Changes to a minibinder against a phage tail assembly chaperone-like protein

The target is a phage tail assembly chaperone-like domain-containing protein from Xanthomonadaceae, possibly a single domain of it.

Target sequence: MYAITDSGYRAVTAEMPLAVGESRVAEIPGALLTKIKGDQMRAERSQRLRSSDWTQMADAPLSVAAKTAWAVYRQALRDLPTLPAFPEVPWPTPPSLDGAAGTAGSGDSVQLP

Starting minibinder, 70 residues: QSLEEIAELLEKFMEADEDDEDPMIFYMMKLNKALEKYGASYKYSSKKEIKEGKELMKNFINELIKKENQ

Computed backbone of the complex, before any changes:
């Protein structure tokens, strides 16, 4: 059994008290699952874009090829919600920092959760 | 992935500045991933949803810990 709202779900027993606004259901509606995953992916997408903003700065210590690879990755992030199967799609892979111009050690990781 | 790790994530989430969206989204993402195997997931696309999810996750995690200790 689950307790659901428009914003989420949690596993519950039949006897477990519900919070205000929760409804008890036997199975999670597929539309709710899709909506939750989609909104979570949009939030994470925004974080990944913000974390890579530095790669597009004029003085970023990146080769032209590396800067272009980051731009391609960032465009794939922007396009994720337009994919027909969204949110059931894979994340694009960020570029390798091994090819970056100069030492990018302090900023070489996309700090993923 | 253990309940102990989840409880530590929750503690950091409760301490985070609620006006700073980046750490709030970060902890919501990590907690949602960890809670999937316990059958819970919450949206975090607005400050209202983050605050509601924070309280619901706190209550749910406390219930999980209580059940595990029984």
């Amino acid at each position: 059994m689950y307790a659901i709202t428009d914003s989420g779900y949690r596993a519950v027993t039949a006897e477990m008290p519900l919070a205000v606004g929760e409804s008890r259901v036997a199975e999670i509606p597929g539309a709710l699952l899709t909506k939750i995953k989609g909104d979570q992916m949009r939030a994470e997408r925004s974080q990944r874009l913000r974390s890579s903003d530095w790669t597009q700065m004029a003085d970023a210590p990146l080769s032209v090829a590396a800067k272009t690879a980051w731009a391609v990755y960032r465009q794939a992030l922007r396009d994720l919600p337009t994919l027909p199967a969204f949110p059931e799609v894979p994340w694009p892979t960020p570029p390798s920092l091994d090819g970056a111009a100069g030492t990018a050690g302090s900023g070489d990781s996309v700090q993923l959760p | 992935q253990s309940l102990e790790e989840i409880a530590e994530l929750l503690e950091k989430f409760m301490e985070a500045d609620e006006d700073d969206e980046d750490p709030m989204i970060f902890y919501m993402m990590k907690l949602n991933k960890a809670l999937e195997k316990y059958g819970a997931s919450y949206k975090y696309s607005s400050k209202k949803e983050i605050k509601e999810g924070k309280e619901l996750m706190k209550n749910f995690i406390n219930e999980l810990i209580k059940k595990e200790n029984q």

The site combines a strand and a helical face. Binder residues 39 to 43 run alongside target Ser7 to Ala11, joined by backbone hydrogen bonds. The binder's second helix and the loop after its strand meet the target's helical residues from Lys35 to Arg50. All structures and binding outcomes here are computer predictions, not measurements. Changes always refer to the binder, and each trial is made on the best design so far and compared with it.

Trial 1. Status of Tyr38→His + Glu49→Leu: predicted affinity is greatly diminished. Binder Tyr38, in the second helix, only grazes target Ala11, and Glu49, in the third, lies near the like-charged target Asp39. Removing that repulsion might seem helpful, but the variant has no reliable placement on the target, and the old contacts do not explain why.

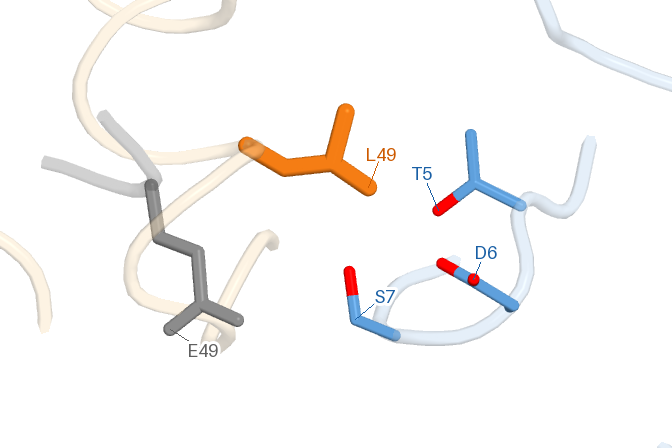
Glu49→Leu near target Thr5, Asp6 and Ser7, with the old side chain gray, the new one orange and target residues blue. Only one of the repeated predictions is pictured each time, with dashes for its possible hydrogen bonds; the text follows the consensus of the predictions, so the two can differ.

Trial 2. With Tyr42→Asp + Glu49→Met introduced, predicted affinity falls sharply. Tyr42, on the binder's strand, rests against target Gly8 and Tyr9. Aspartate replaces that broad ring with a small charged group that favors strands poorly. No dependable complex emerges, and either change could be responsible.

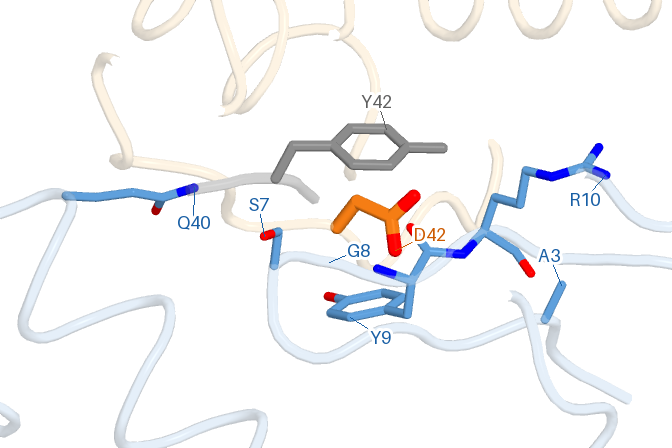
Tyr42→Asp overlaid on the earlier pose, with target Gly8, Tyr9 and Gln40.

Trial 3. When Asp22→Asn + Asn32→Gln is introduced, the modelled complex is much weaker, and its arrangement is uncertain. Both positions lie in the binder's second helix. Asp22 forms a salt bridge with target Arg50, which neutral asparagine cannot keep. That is a plausible cost, although lengthening Asn32, at the edge of target Gln40, may also matter.

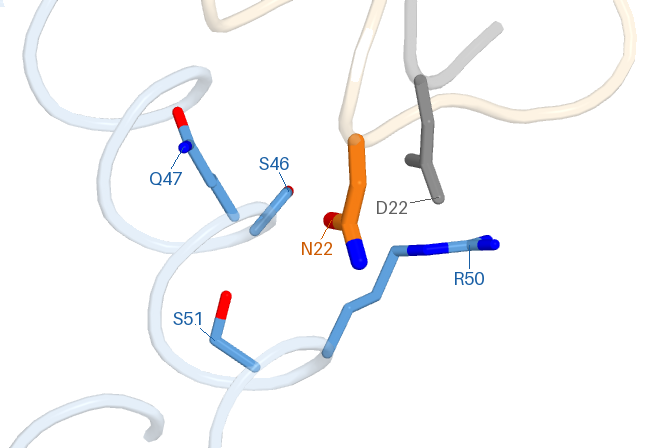
Asp22→Asn beside target Gln47 and Arg50.

Trial 4. Status of Ile25→Val + Asn32→Ser + Ser41→Ala: predicted affinity is diminished. All three side chains shrink. Binder Ile25 contacts target Ala43, while Ser41, on the binder's strand, donates or accepts a hydrogen bond at target Gln40 that alanine's side chain cannot supply. Without a trustworthy pose, the loss cannot be assigned to one change.

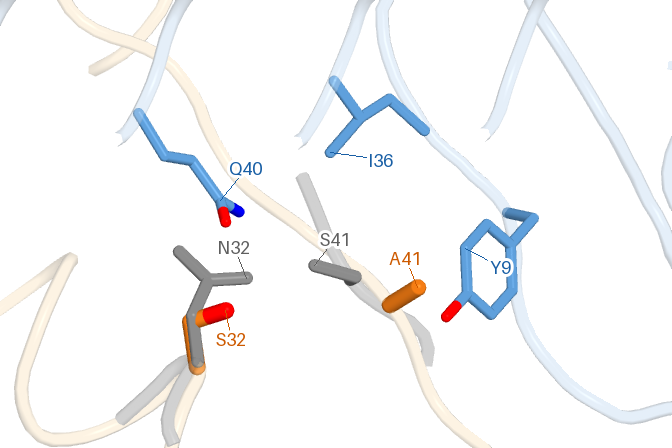
Ser41→Ala and Asn32→Ser overlaid on the earlier pose, with target Tyr9, Ile36 and Gln40.

Trial 5. With Ala40→Trp + Ser41→Gln introduced, predicted affinity falls. These neighbors on the binder's strand lie against target Arg10 and Tyr9, respectively. Larger side chains may crowd the paired strands, though the variant is too uncertainly placed to show it.

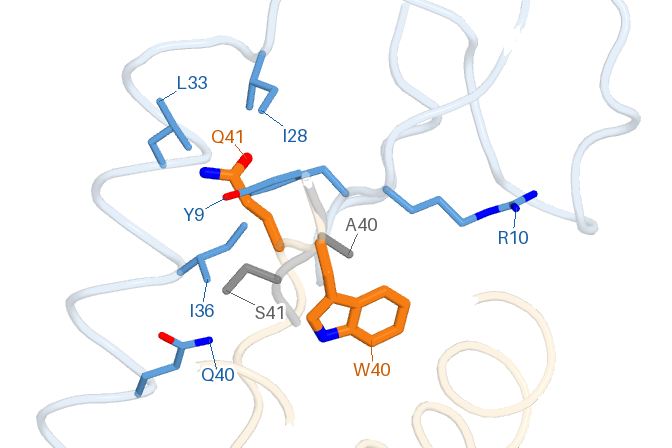
Ser41→Gln and Ala40→Trp overlaid on the earlier pose, with target Tyr9, Arg10 and Ile36.

Trial 6. When Met29→Tyr + Ala40→Arg + Tyr44→His is introduced, the modelled complex is far weaker, with no settled binding mode. Binder Met29 lies against target Glu44, and the loop residue Tyr44 covers target Gln40 and Ala43. The changes put a rigid ring at the first site, a smaller polar ring at the second, and a positive charge next to target Arg10. Any of these could contribute.

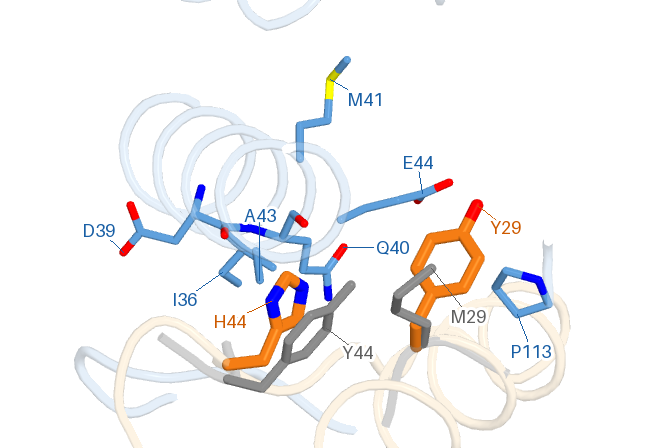
Tyr44→His and Met29→Tyr overlaid on the earlier pose, with target Gln40, Ala43 and Glu44.

Trial 7. Status of Ser41→Ala + Lys43→Tyr: predicted affinity is diminished. Binder Lys43, just past the strand, contacts target Ser7 and Ile36 and forms a salt bridge with target Asp39, but it also approaches the positive target Lys35. Tyrosine removes both attraction and repulsion and may be too bulky here. No reliable pose is available to confirm this.

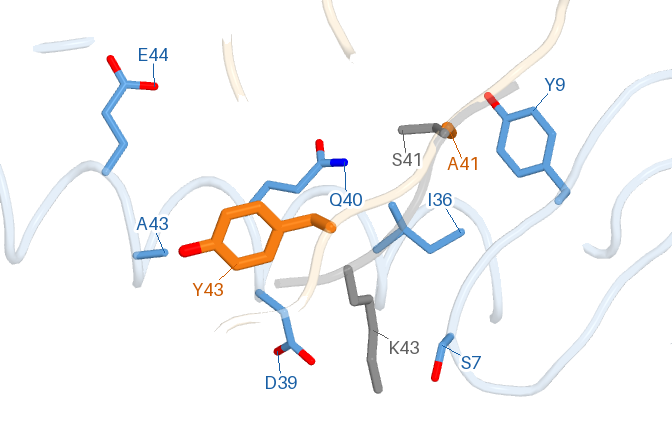
Lys43→Tyr and Ser41→Ala overlaid on the earlier pose, with target Ser7, Ile36 and Asp39.

Trial 8. With Phe13→Leu + Ser41→Ala + Lys43→Glu introduced, predicted affinity falls, and the binder's placement is unresolved. Phe13, in its first helix, has no consistent target contact, so any effect there is probably indirect. Glutamate at position 43 could attract target Lys35 but repel target Asp39, perhaps exchanging one charge conflict for another.

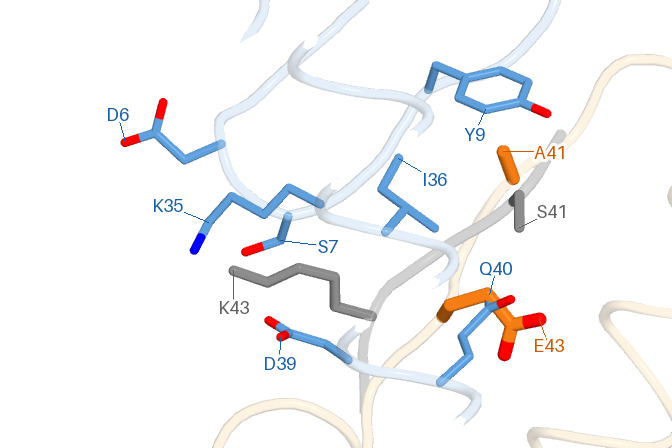
Lys43→Glu and Ser41→Ala overlaid on the earlier pose, with target Ser7, Lys35 and Asp39.

Trial 9. When Ile25→Val + Ser41→Ala + Lys43→Thr is introduced, the modelled complex is much tighter. Binder Val25 still contacts target Ala43. Ala41 keeps the backbone bond to target Tyr9 and trades the hydrogen bond to target Gln40 for packing against target Ile36. Thr43 gives up the salt bridge but sheds the repulsion from target Lys35, and it adds a hydrogen bond to the backbone of target Ser7. Elsewhere, binder Lys33 gains a salt bridge with target Glu44, while binder Tyr42 loses its contacts with target Tyr9 and Gln40.

Val25 and Ala41 also appear in trial 4, which suggests that a short, neutral residue at position 43 matters, although that trial changes Asn32 too. All three changes are carried forward in the new best design so far.

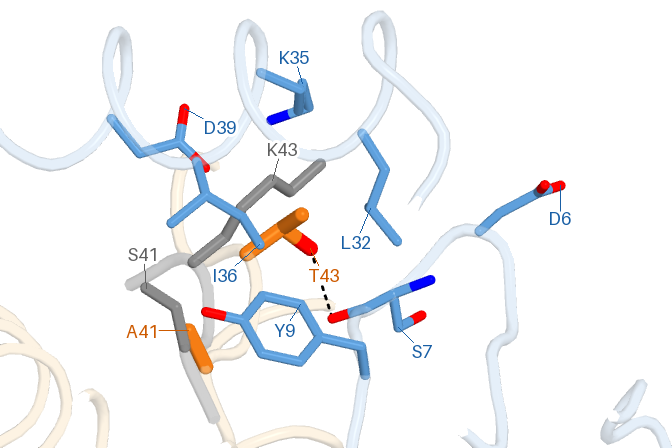
Lys43→Thr and Ser41→Ala with target Ser7, Tyr9, Lys35 and Ile36.

Trial 10. Status of Val25→Leu + Gly39→Trp: predicted affinity is greatly diminished, and no credible pose remains. Binder Gly39, in the loop entering the strand, bonds to target Ala11 backbone to backbone. Glycine may allow a turn that other residues would strain. Leucine could also fit less well against target Ala43.

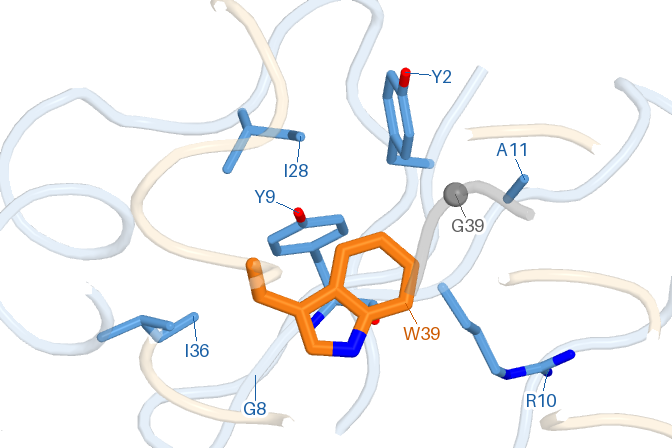
Gly39→Trp overlaid on the earlier pose, with target Tyr9, Arg10 and Ala11.

Trial 11. With Ala40→Gly + Glu49→Gln + Phe60→Gln introduced, predicted affinity drops steeply. Binder Ala40 and Phe60, the latter in the third helix, both lie against target Arg10, and the changes remove their nonpolar surfaces. Binder Glu49 now forms a salt bridge with target Lys35, which glutamine cannot maintain. The variant lacks a dependable pose, so these possible costs cannot be separated.

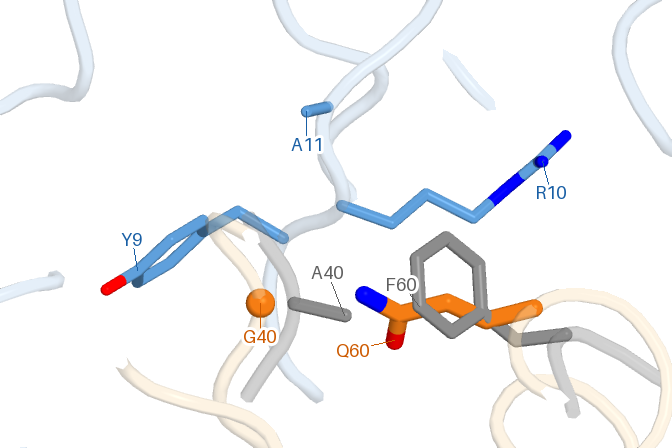
Phe60→Gln and Ala40→Gly with target Tyr9, Arg10 and Ala11.

Trial 12. When Thr43→Ser + Tyr44→His is introduced, the modelled complex is far weaker. Binder Ser43 keeps the backbone pairing with target Ser7 and gains a hydrogen bond to target Asp39, but loses the extra bond to target Ser7 and the packing on target Lys35. Binder Tyr44 contacts target Asp39, Gln40 and Ala43 and hydrogen-bonds to the first two, whereas His44 only rests against Asp39. The smaller side chains appear to leave this patch poorly covered.

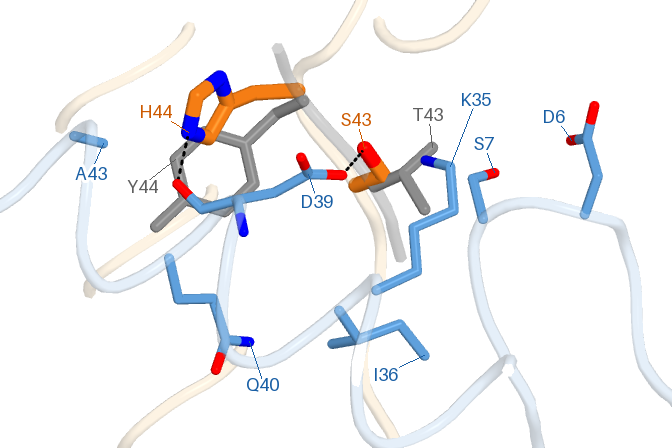
Thr43→Ser and Tyr44→His with target Ser7, Lys35, Asp39, Gln40 and Ala43.

Trial 13. Status of Glu49→Lys + Glu52→Leu: predicted affinity is greatly diminished. Binder Lys49 gains a hydrogen bond to target Ser7 but turns the salt bridge with target Lys35 into a repulsion. Leu52, also in the third helix, loses glutamate's bond to target Ser7, and binder Ser45 loses its bonds to target Lys35 and Asp39. The charge reversal is a likely contributor, though it is not isolated.

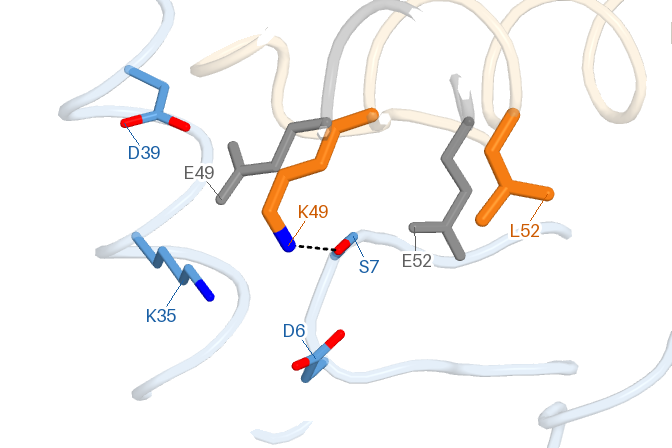
Glu49→Lys and Glu52→Leu with target Ser7, Lys35 and Asp39.

Trial 14. With Lys33→Ile + Gly39→Ser introduced, predicted affinity falls sharply, leaving no reliable complex. Isoleucine cannot reproduce the salt bridge from binder Lys33, in the second helix, to target Glu44. Position 39 may reject even a small side chain, but both of its replacements come with another change.

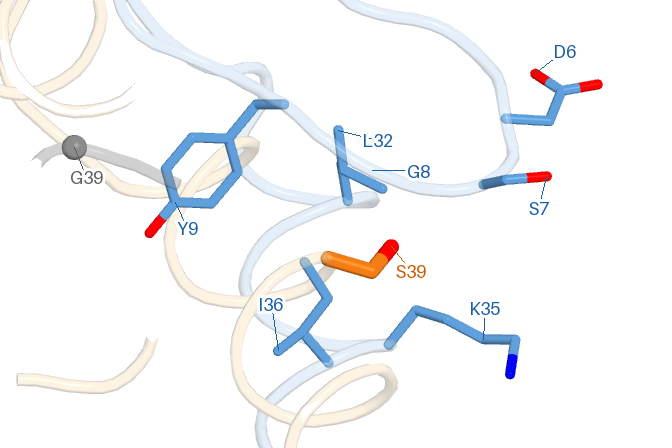
Gly39→Ser overlaid on the earlier pose, with target Gly8, Tyr9 and Ile36.

Trial 15. When Met29→Leu + Tyr44→His is introduced, the modelled complex is much weaker. Binder Leu29 contacts target Gln40 and Ala43 but loses methionine's contact with target Glu44, and the salt bridge from binder Lys33 disappears. His44 touches only target Ala43. New contacts from binder Thr43 and Ser45 do not compensate. All three variants containing His44 fare much worse, which suggests that histidine suits this patch poorly.

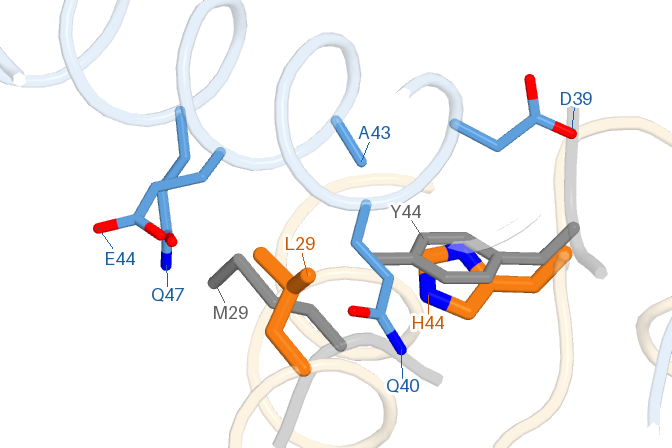
Tyr44→His and Met29→Leu with target Asp39, Gln40, Ala43 and Glu44.

Trial 16. Status of Tyr44→Phe + Glu52→Ile: predicted affinity is improved. Binder Phe44 loses the hydrogen bonds to target Gln40 but keeps the backbone bond to target Asp39 and the packing across target Asp39, Gln40 and Ala43. Ile52 loses the bond to target Ser7 and merely brushes it. Ring coverage therefore seems more important than these polar bonds, although the contacts do not explain the gain itself. Both changes are carried forward.

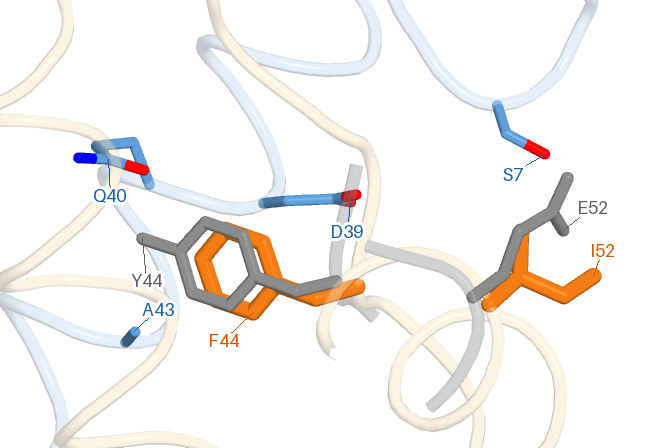
Tyr44→Phe and Glu52→Ile with target Ser7, Asp39, Gln40 and Ala43.

Trial 17. With Phe26→Leu + Met29→Ala introduced, predicted affinity holds about steady. In the binder's second helix, Leu26 loses phenylalanine's contact with target Pro113 and only grazes target Gln47. Ala29 keeps the backbone bond to target Gln40 but no longer reaches target Ala43 or Glu44. These side-chain contacts appear dispensable, but the changes bring no clear gain and are not kept.

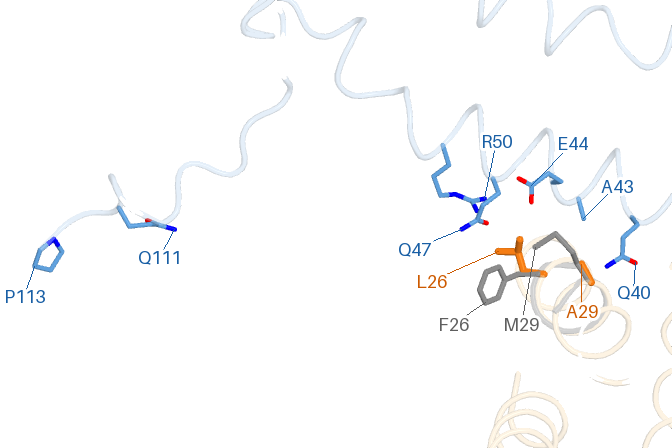
Met29→Ala and Phe26→Leu with target Gln40, Ala43, Glu44, Gln47 and Pro113.

The best design overall comes from trial 16 and carries Ile25→Val + Ser41→Ala + Lys43→Thr + Tyr44→Phe + Glu52→Ile. It is predicted to bind far better than the starting design, with a confidently modelled interface.

Final sequence: QSLEEIAELLEKFMEADEDDEDPMVFYMMKLNKALEKYGAAYTFSSKKEIKIGKELMKNFINELIKKENQ

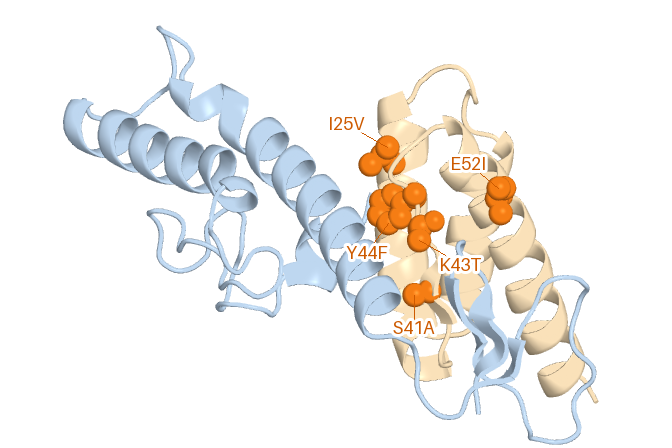
The whole final complex, with the target pale blue, the binder pale orange and side chains that differ from the start as orange spheres.

The predictions favor a binder that pairs its backbone with target Ser7, Tyr9 and Ala11 through Thr43, Ala41 and Gly39. The preferred side chains there are compact: threonine beside target Lys35, alanine against target Ile36, and glycine entering the strand. Binder Ala40 and Phe60 lie against target Arg10, and binder Tyr42 against target Gly8. On the helical face, the predictions favor a six-membered aromatic ring at binder position 44, covering target Asp39, Gln40 and Ala43, with Val25 also meeting target Ala43. Three salt bridges accompany this packing: binder Asp22 to target Arg50, binder Lys33 to target Glu44, and binder Glu49 to target Lys35. Binder positions 26 and 29 tolerate smaller side chains, and position 52 need not be polar.

The predictions disfavor bulk at binder positions 39 to 41, long or charged residues at 43, histidine at 44, and removal or reversal of the salt-bridging charges. Because every trial combines changes, these preferences are inferences from combinations and not the effects of single residues.